Designing a minibinder against a universal stress protein from Chloroflexota

How can a small protein cover a surface that is both polar and greasy? This site on a Chloroflexota universal stress protein combines a strand edge, whose backbone needs hydrogen-bond partners, with hydrophobic side chains bordered by charges. All structures and binding changes here are computed predictions, not experimental observations.

Target sequence: MALFGRFQMINKILVPLDGSEFAERVLPFAQELGAKLNAQLMLLWVLHPLIVMSDYDNESYRNLAAQEEIEAGSYLQARREELEEAGLKVNMTLLEGHVADAIVDMACQEEVDLIMMSTHGRSGPDRWIHGSVATKVLQQAPCPVFLVGKQNDGCQKT

Starting binder: DDDEDGLEFSSSVELVEIGDEIRVKATMNLRDSNGDRYRIDLVMEVDDDYEENREEIIAPARELIDQLLELLFDDIEIIQ

Structure prediction before any mutation:
């Protein structure tokens, strides 16, 4: 309870994103809490690890990695601009590595007060409460974790 | 305007096992004014003596989820 007794002192909120509409479901909640608490939002995209080996297709792999980095940077910049127009303090970070480990490590290193994320991301749409990334984060996070998901999401199409 | 947040509102707080760790999980199910349904979980660490202090963990966690929901949804009344 000691960690949670500091709820009104939330100054840094970590928001992992991966460009999917599922991960983006957290953004309206992060925007509202960030504004109400006057907290900084820290947007994070974890790039796939670059494994450079002397294999054929090494150049193609580097090109795909470069494309992901450009995509992630452009995406985060656009989200940052939207949130800053709404009056929030926002920064953005790209990290390379395993997603759950990178989230936990950044939360520790930056002394993040709250992690806000969706229950699933790029892997697929469903109401499953905890994907493998979310489960690992919940096991290891040094701070409270706010998870958001949609119930019965697969049937919402109009 | 017409703000009907919390039309379908339910909440719970429980101790859960995630991997090898015990956590307190506060869960809220709600529907926004567009009809979209959400589940919000707030998950926190608990002390090693959680079995002996269950009510001392559950009540504060419920208070925190209620405070969080009040910040997110100004017009909702938080039910104890």
């Amino acid at each position: 309870m000691a960690l949670f007794g500091r709820f009104q002192m939330i100054n840094k909120i970590l928001v992992p994103l991966d460009g999917s509409e599922f991960a983006e479901r957290v953004l309206p909640f992060a925007q509202e809490l960030g504004a109400k608490l006057n907290a900084q939002l820290m947007l994070l995209w974890v790039l796939h690890p670059l494994i450079v080996m002397s294999d054929y297709d090494n150049e193609s792999y580097r090109n795909l990695a470069a494309q992901e980095e450009i995509e992630a940077g452009s995406y985060l910049q656009a989200r940052r601009e939207e949130l800053e127009e709404a009056g929030l303090k926002v920064n953005m970070t790209l990290l390379e590595g395993h997603v759950a480990d990178a989230i936990v490590d950044m939360a520790c290193q930056e002394e993040v007060d709250l992690i806000m994320m969706s229950t699933h991301g790029r892997s697929g749409p469903d109401r499953w409460i905890h994907g493998s990334v979310a489960t690992k984060v919940l096991q290891q996070a040094p701070c409270p974790v706010f998870l958001v998901g949609k119930q019965n999401d697969g049937c919402q199409k109009t | 305007d017409d703000d009907e947040d919390g039309l379908e509102f339910s909440s719970s707080v429980e101790l859960v096992e995630i991997g090898d760790e015990i956590r307190v999980k506060a869960t809220m199910n709600l529907r926004d004014s567009n009809g979209d349904r959400y589940r919000i979980d707030l998950v926190m660490e608990v002390d090693d003596d959680y079995e002996e202090n269950r009510e001392e963990i559950i009540a504060p966690a419920r208070e925190l989820i209620d405070q969080l929901l009040e910040l997110l949804f100004d017009d909702i009344e938080i039910i104890q």

The binder's third strand pairs with the target's backbone from V145 to Q151, while its helix lies against target F7, F29, L33 and F146. Each round makes replacements in the template, the best binder so far, and is judged against it.

1. Comment on whether E45M+D74W favours or disfavours predicted binding. Result: It does neither, and the template stays. Binder position 45, in the third strand, only grazes target A141, and methionine adds just a brush with P142. In a loop, W74 gives up a salt bridge to target K36 but also escapes the like charge of E32, effects that may cancel.

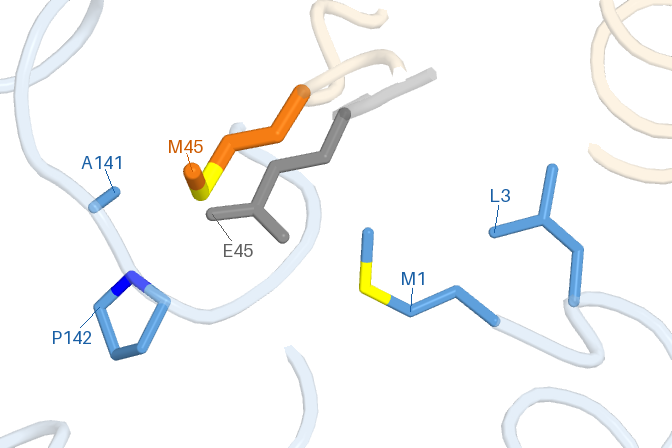
E45M near target L3, A141 and P142, with the old side chain gray, the new one orange and target residues blue. Only one of the repeated predictions is pictured each time, with dashes for its possible hydrogen bonds; the text follows the consensus of the predictions, so the two can differ.

2. In which direction does N53K+Q80N push predicted binding? Result: Nowhere, so neither replacement is kept. Binder position 53 lies in the helix and 80 at the chain's end. Neither touches the target consistently before or after, which probably explains the indifference.

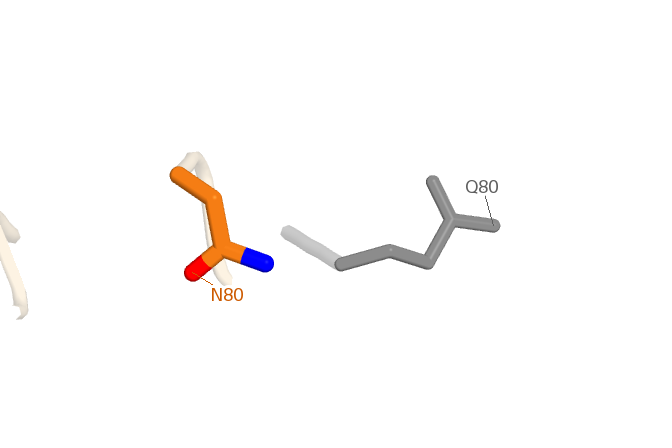
Q80N, with the old binder laid onto the new pose and no target residue close enough to draw.

3. Is R31I+L64I likely to strengthen binding? Result: No, it is predicted to be neutral, and the template stands. Binder position 31, in the second strand, stays off the target. In the helix, L64 rests against target F4 and F7, whereas the β-branched isoleucine merely skims G5 and R6. That looser fit carries no evident cost in this pair.

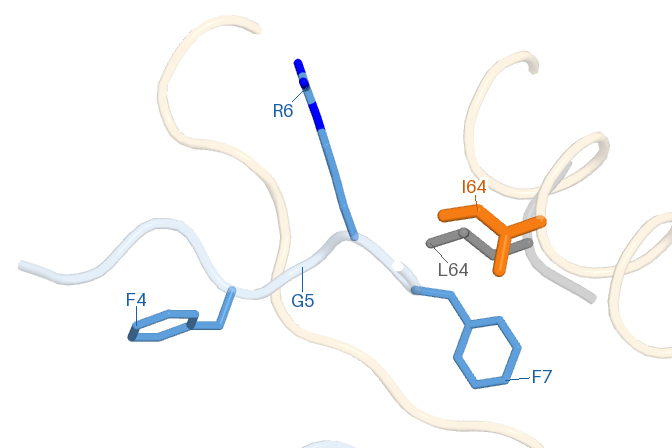
L64I beside target F4, G5, R6 and F7.

4. Comment on whether M44W+D47P favours or disfavours predicted binding. Result: It favours binding, and this becomes the template. At the end of the paired stretch, binder W44 meets target P144 as methionine did, and binder I40 now reaches target V148. A broad indole may cover the proline ring better. P47 makes no lasting contact but could stiffen its loop, so the credit cannot be divided.

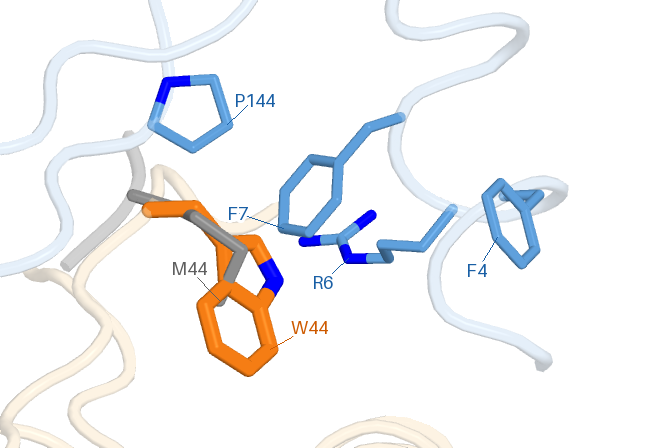
M44W with target F4, R6, F7 and P144.

5. In which direction does I18F+Y38Q push predicted binding? Result: Downward, and both are discarded. In the binder's first strand, F18 keeps target L138 but loses Q139. In the third, Y38 spans target F29 and K150, while glutamine retains only F29. Binder D36 also loses its salt bridge to target K150, and binder R37 its backbone bond to target Q151. Removing the ring plausibly loosens this end of the strand, though F18 may share the blame.

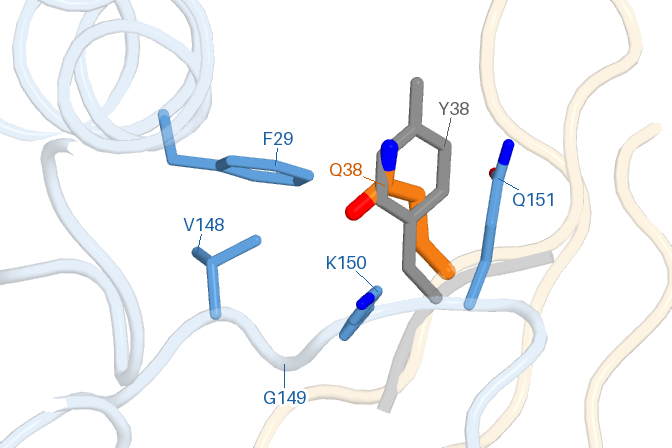
Y38Q among target F29, V148, K150 and Q151.

6. Is Y38W+P60L likely to strengthen binding? Result: Yes, the model predicts so, and both enter the template. Binder W38 keeps tyrosine's contacts with target F29 and K150 and extends to R25 and V148. Its larger ring suits both hydrophobic groups and the long carbon stems of basic residues. Binder L71 also picks up target L37. Position 60 remains off the target, but removing a proline may steady the binder's helix, so either replacement could contribute.

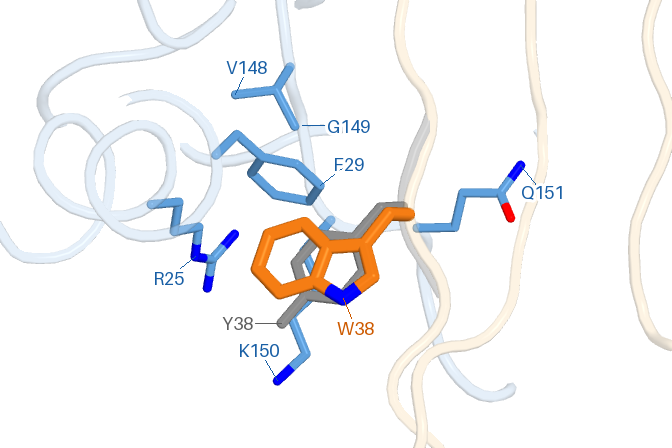
Y38W among target R25, F29, V148 and K150.

7. Comment on whether Q67E favours or disfavours predicted binding. Result: It does neither, and glutamine stays. On the binder's helix, Q67 only brushes target F7, while glutamate settles against it. The two are similar in shape, and a carboxylate presumably has little to offer a phenyl ring.

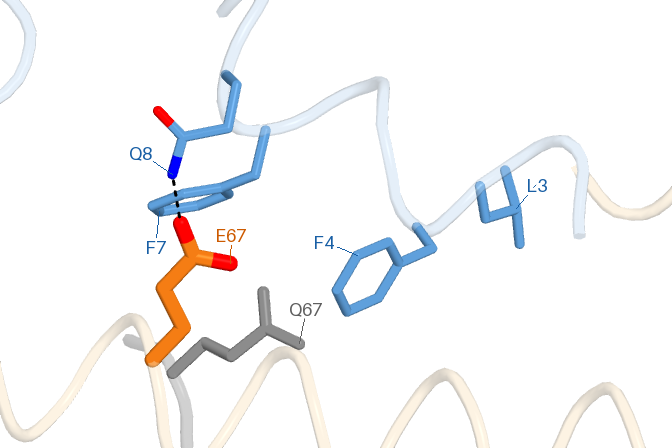
Q67E near target L3, F4, F7 and Q8.

8. In which direction does R23D+I40V push predicted binding? Result: Downward, so the template is retained. In the binder's second strand, aspartate loses arginine's faint contact with target L138 and Q139. In the third, V40 still meets target F29 and F146 but, one carbon smaller than isoleucine, no longer reaches V148. Binder L71 also leaves target L37. An underfilled hydrophobic patch is a reasonable explanation, although the charge reversal may matter too.

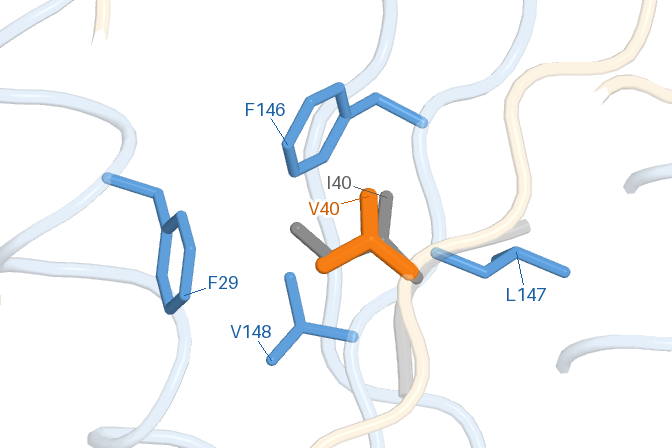
I40V facing target F29, F146 and V148.

9. Is L64M likely to strengthen binding? Result: No, it is modelled as neutral and is not kept. Leucine and methionine at this position in the binder's helix both lie against target L3 and F7, apparently supplying equivalent nonpolar surface.

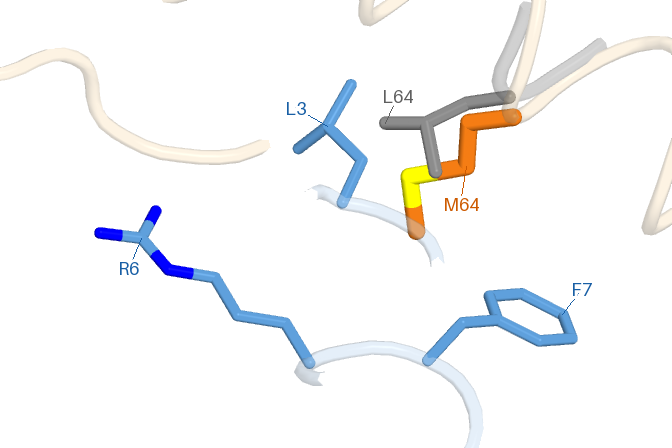
L64M beside target L3, R6 and F7.

10. Comment on whether N29S favours or disfavours predicted binding. Result: It does neither, and asparagine remains. Binder N29, in the second strand, hydrogen-bonds to target Q151 in the starting design, but that bond is already absent from this template. Serine makes no stable contact either, so there is seemingly little to lose.

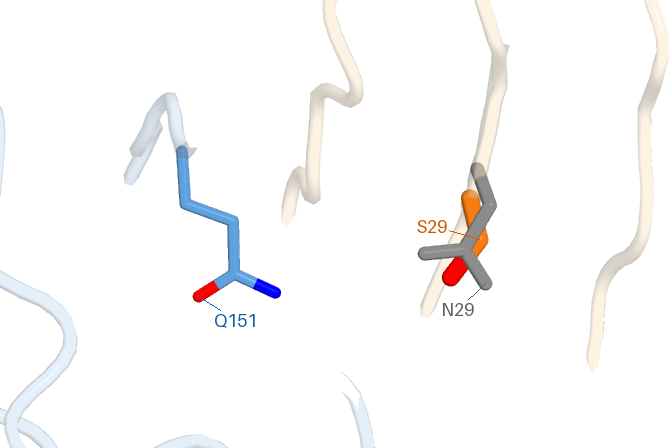
N29S near target Q151.

11. In which direction does D41E+L72F push predicted binding? Result: Nowhere, and the template is unchanged. Binder E41 preserves the backbone bond to target L147, and its longer side chain hydrogen-bonds to H130. In the helix, F72 adds target L33 to leucine's contacts with F29, E32 and F146. However, binder L68 loses target L33 and F146, and binder L64 loses target L3. The bulky ring may simply take over surface that a neighbour already covers.

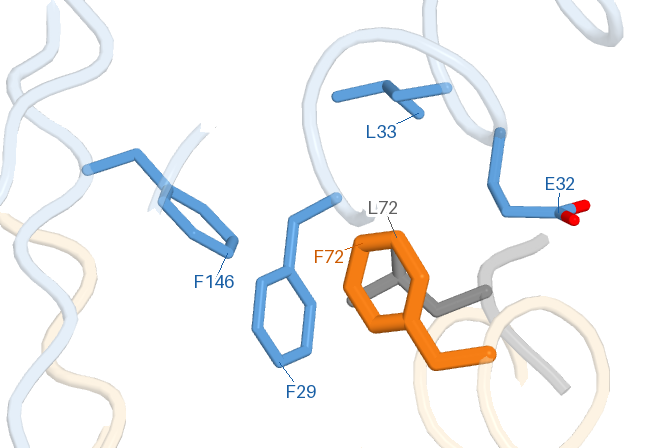
L72F against target F29, E32, L33 and F146.

12. Is G6K likely to strengthen binding? Result: Yes, a gain is predicted, and K6 joins the template. Neither glycine nor lysine at this position in the binder's first strand holds a contact with the target. Elsewhere, binder F73 comes to rest on target F29, while binder D74 approaches the like-charged target E32. The effect seems indirect: lysine may firm up the strand or offset the binder's acidic N-terminus, but the contacts do not settle the cause.

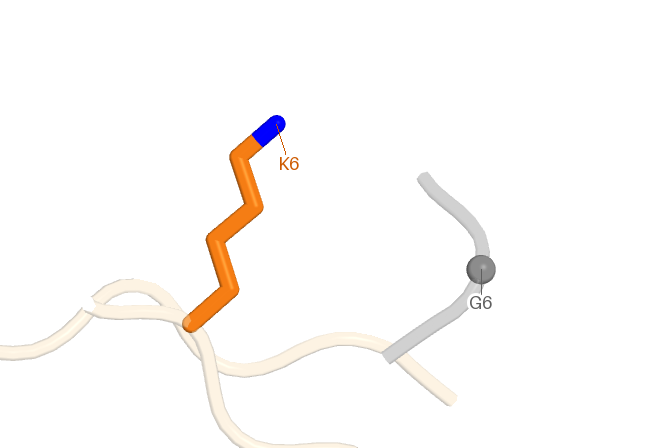
G6K, with the old binder laid onto the new pose and no target residue near enough to show.

13. Comment on whether W44M+E45A favours or disfavours predicted binding. Result: It disfavours binding, and the template keeps W44 and E45. Methionine touches target L3 and P144 just as tryptophan does, and binder position 45 is off the target either way. Binder F73 loses target F29. Together with round 4, this suggests that the larger ring is useful, but neither round isolates it, and alanine could weaken the strand.

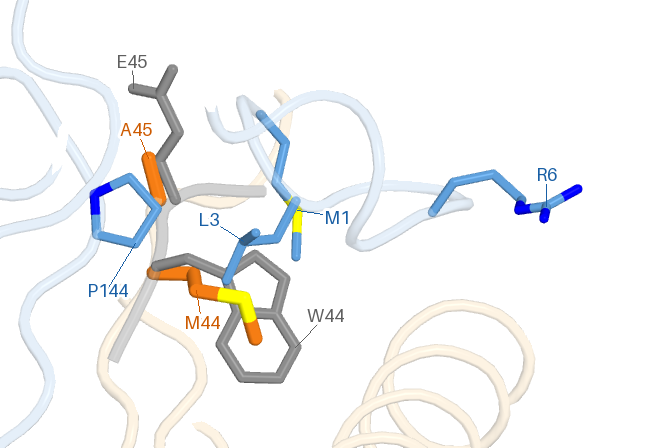
W44M+E45A near target M1, L3, R6 and P144.

14. In which direction does L64M push predicted binding now that the template carries K6? Result: Nowhere; leucine stays. Methionine in the binder's helix keeps target F7 and trades L3 for G5. This part of the target appears to accommodate several nonpolar shapes.

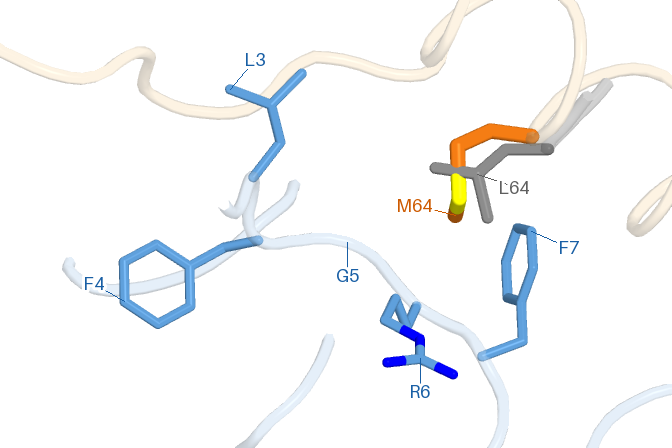
L64M beside target L3, F4, G5 and F7.

15. Is Q67E likely to strengthen binding in this template? Result: No, the prediction is again neutral, and it is left out. Binder Q67 has no persistent contact here, whereas glutamate leans on target F7. As in round 7, an added contact need not bring a predicted gain.

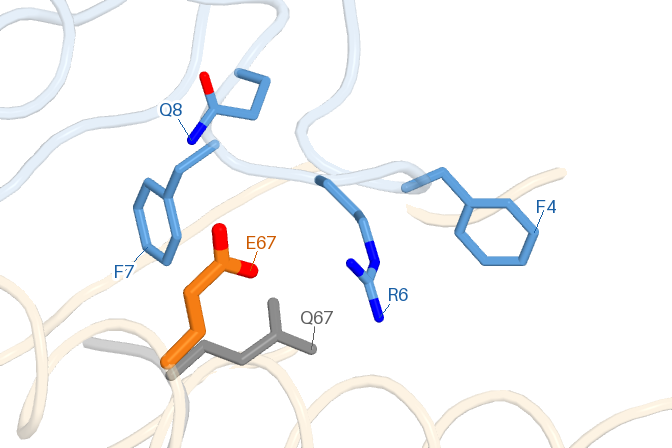
Q67E near target F4, R6, F7 and Q8.

16. Comment on whether I40L+F73M favours or disfavours predicted binding. Result: It disfavours binding, and both are dropped. Binder L40 meets target F29, F146 and V148, as isoleucine does, though leucine is generally less suited to strands. In the loop after the helix, M73 loses phenylalanine's contact with target F29. Binder I76 moves onto that ring, binder D75 nears the like-charged target E32, and binder L72 loses target F146. This rearrangement may explain the decline, but the replacements are not tested separately.

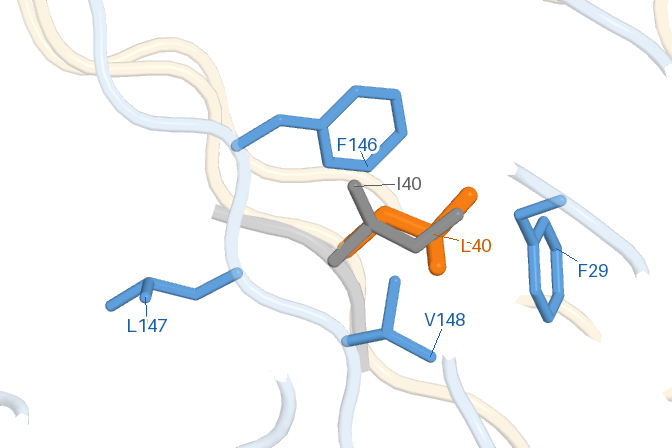
I40L facing target F29, F146 and V148.

The best design is the template from round 12, carrying G6K+Y38W+M44W+D47P+P60L. It is predicted to bind far better than the start, with a confidently modelled interface.

Final binder: DDDEDKLEFSSSVELVEIGDEIRVKATMNLRDSNGDRWRIDLVWEVPDDYEENREEIIALARELIDQLLELLFDDIEIIQ

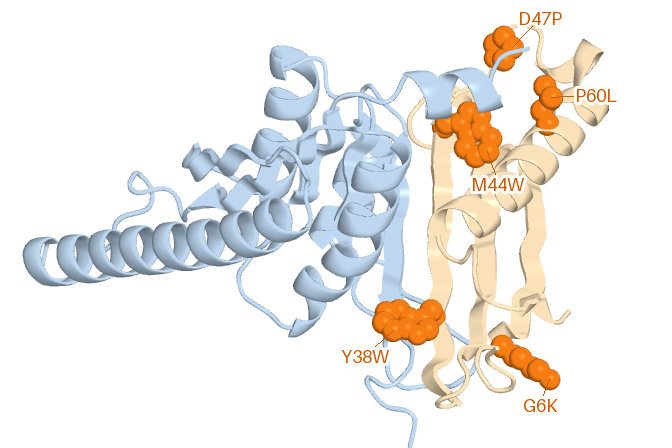
The final complex, with the target pale blue, the binder pale orange and side chains that differ from the start as orange spheres.

What does this target want? The predictions favour a strand in which binder R37, R39, D41 and V43 make backbone hydrogen bonds to target Q151, G149, L147 and V145. They favour large aromatics near its ends, with binder W38 over target R25, F29, V148 and K150, and binder W44 over target L3 and P144. Between them, binder I40 and L42 supply aliphatic cover for target F146, while binder I18 and V43 cover target L138.

The binder's helix contributes nonpolar L64, L68, L71 and L72 across target F7, F29, L33 and L37, with position 64 tolerant of alternatives, and binder F73 adds a ring against target F29. At the rim, binder D36 forms a salt bridge with target K150. Away from the interface, the favoured design has K6, P47 and L60, of which only K6 is shown to help the prediction by itself.

The predictions advise against giving up the rings at binder positions 38, 44 and 73 or replacing I40 with valine or leucine, although each warning comes from a paired replacement. Extra bulk at 72 and glutamate at 41 or 67 add contacts without a predicted benefit in the variants tried.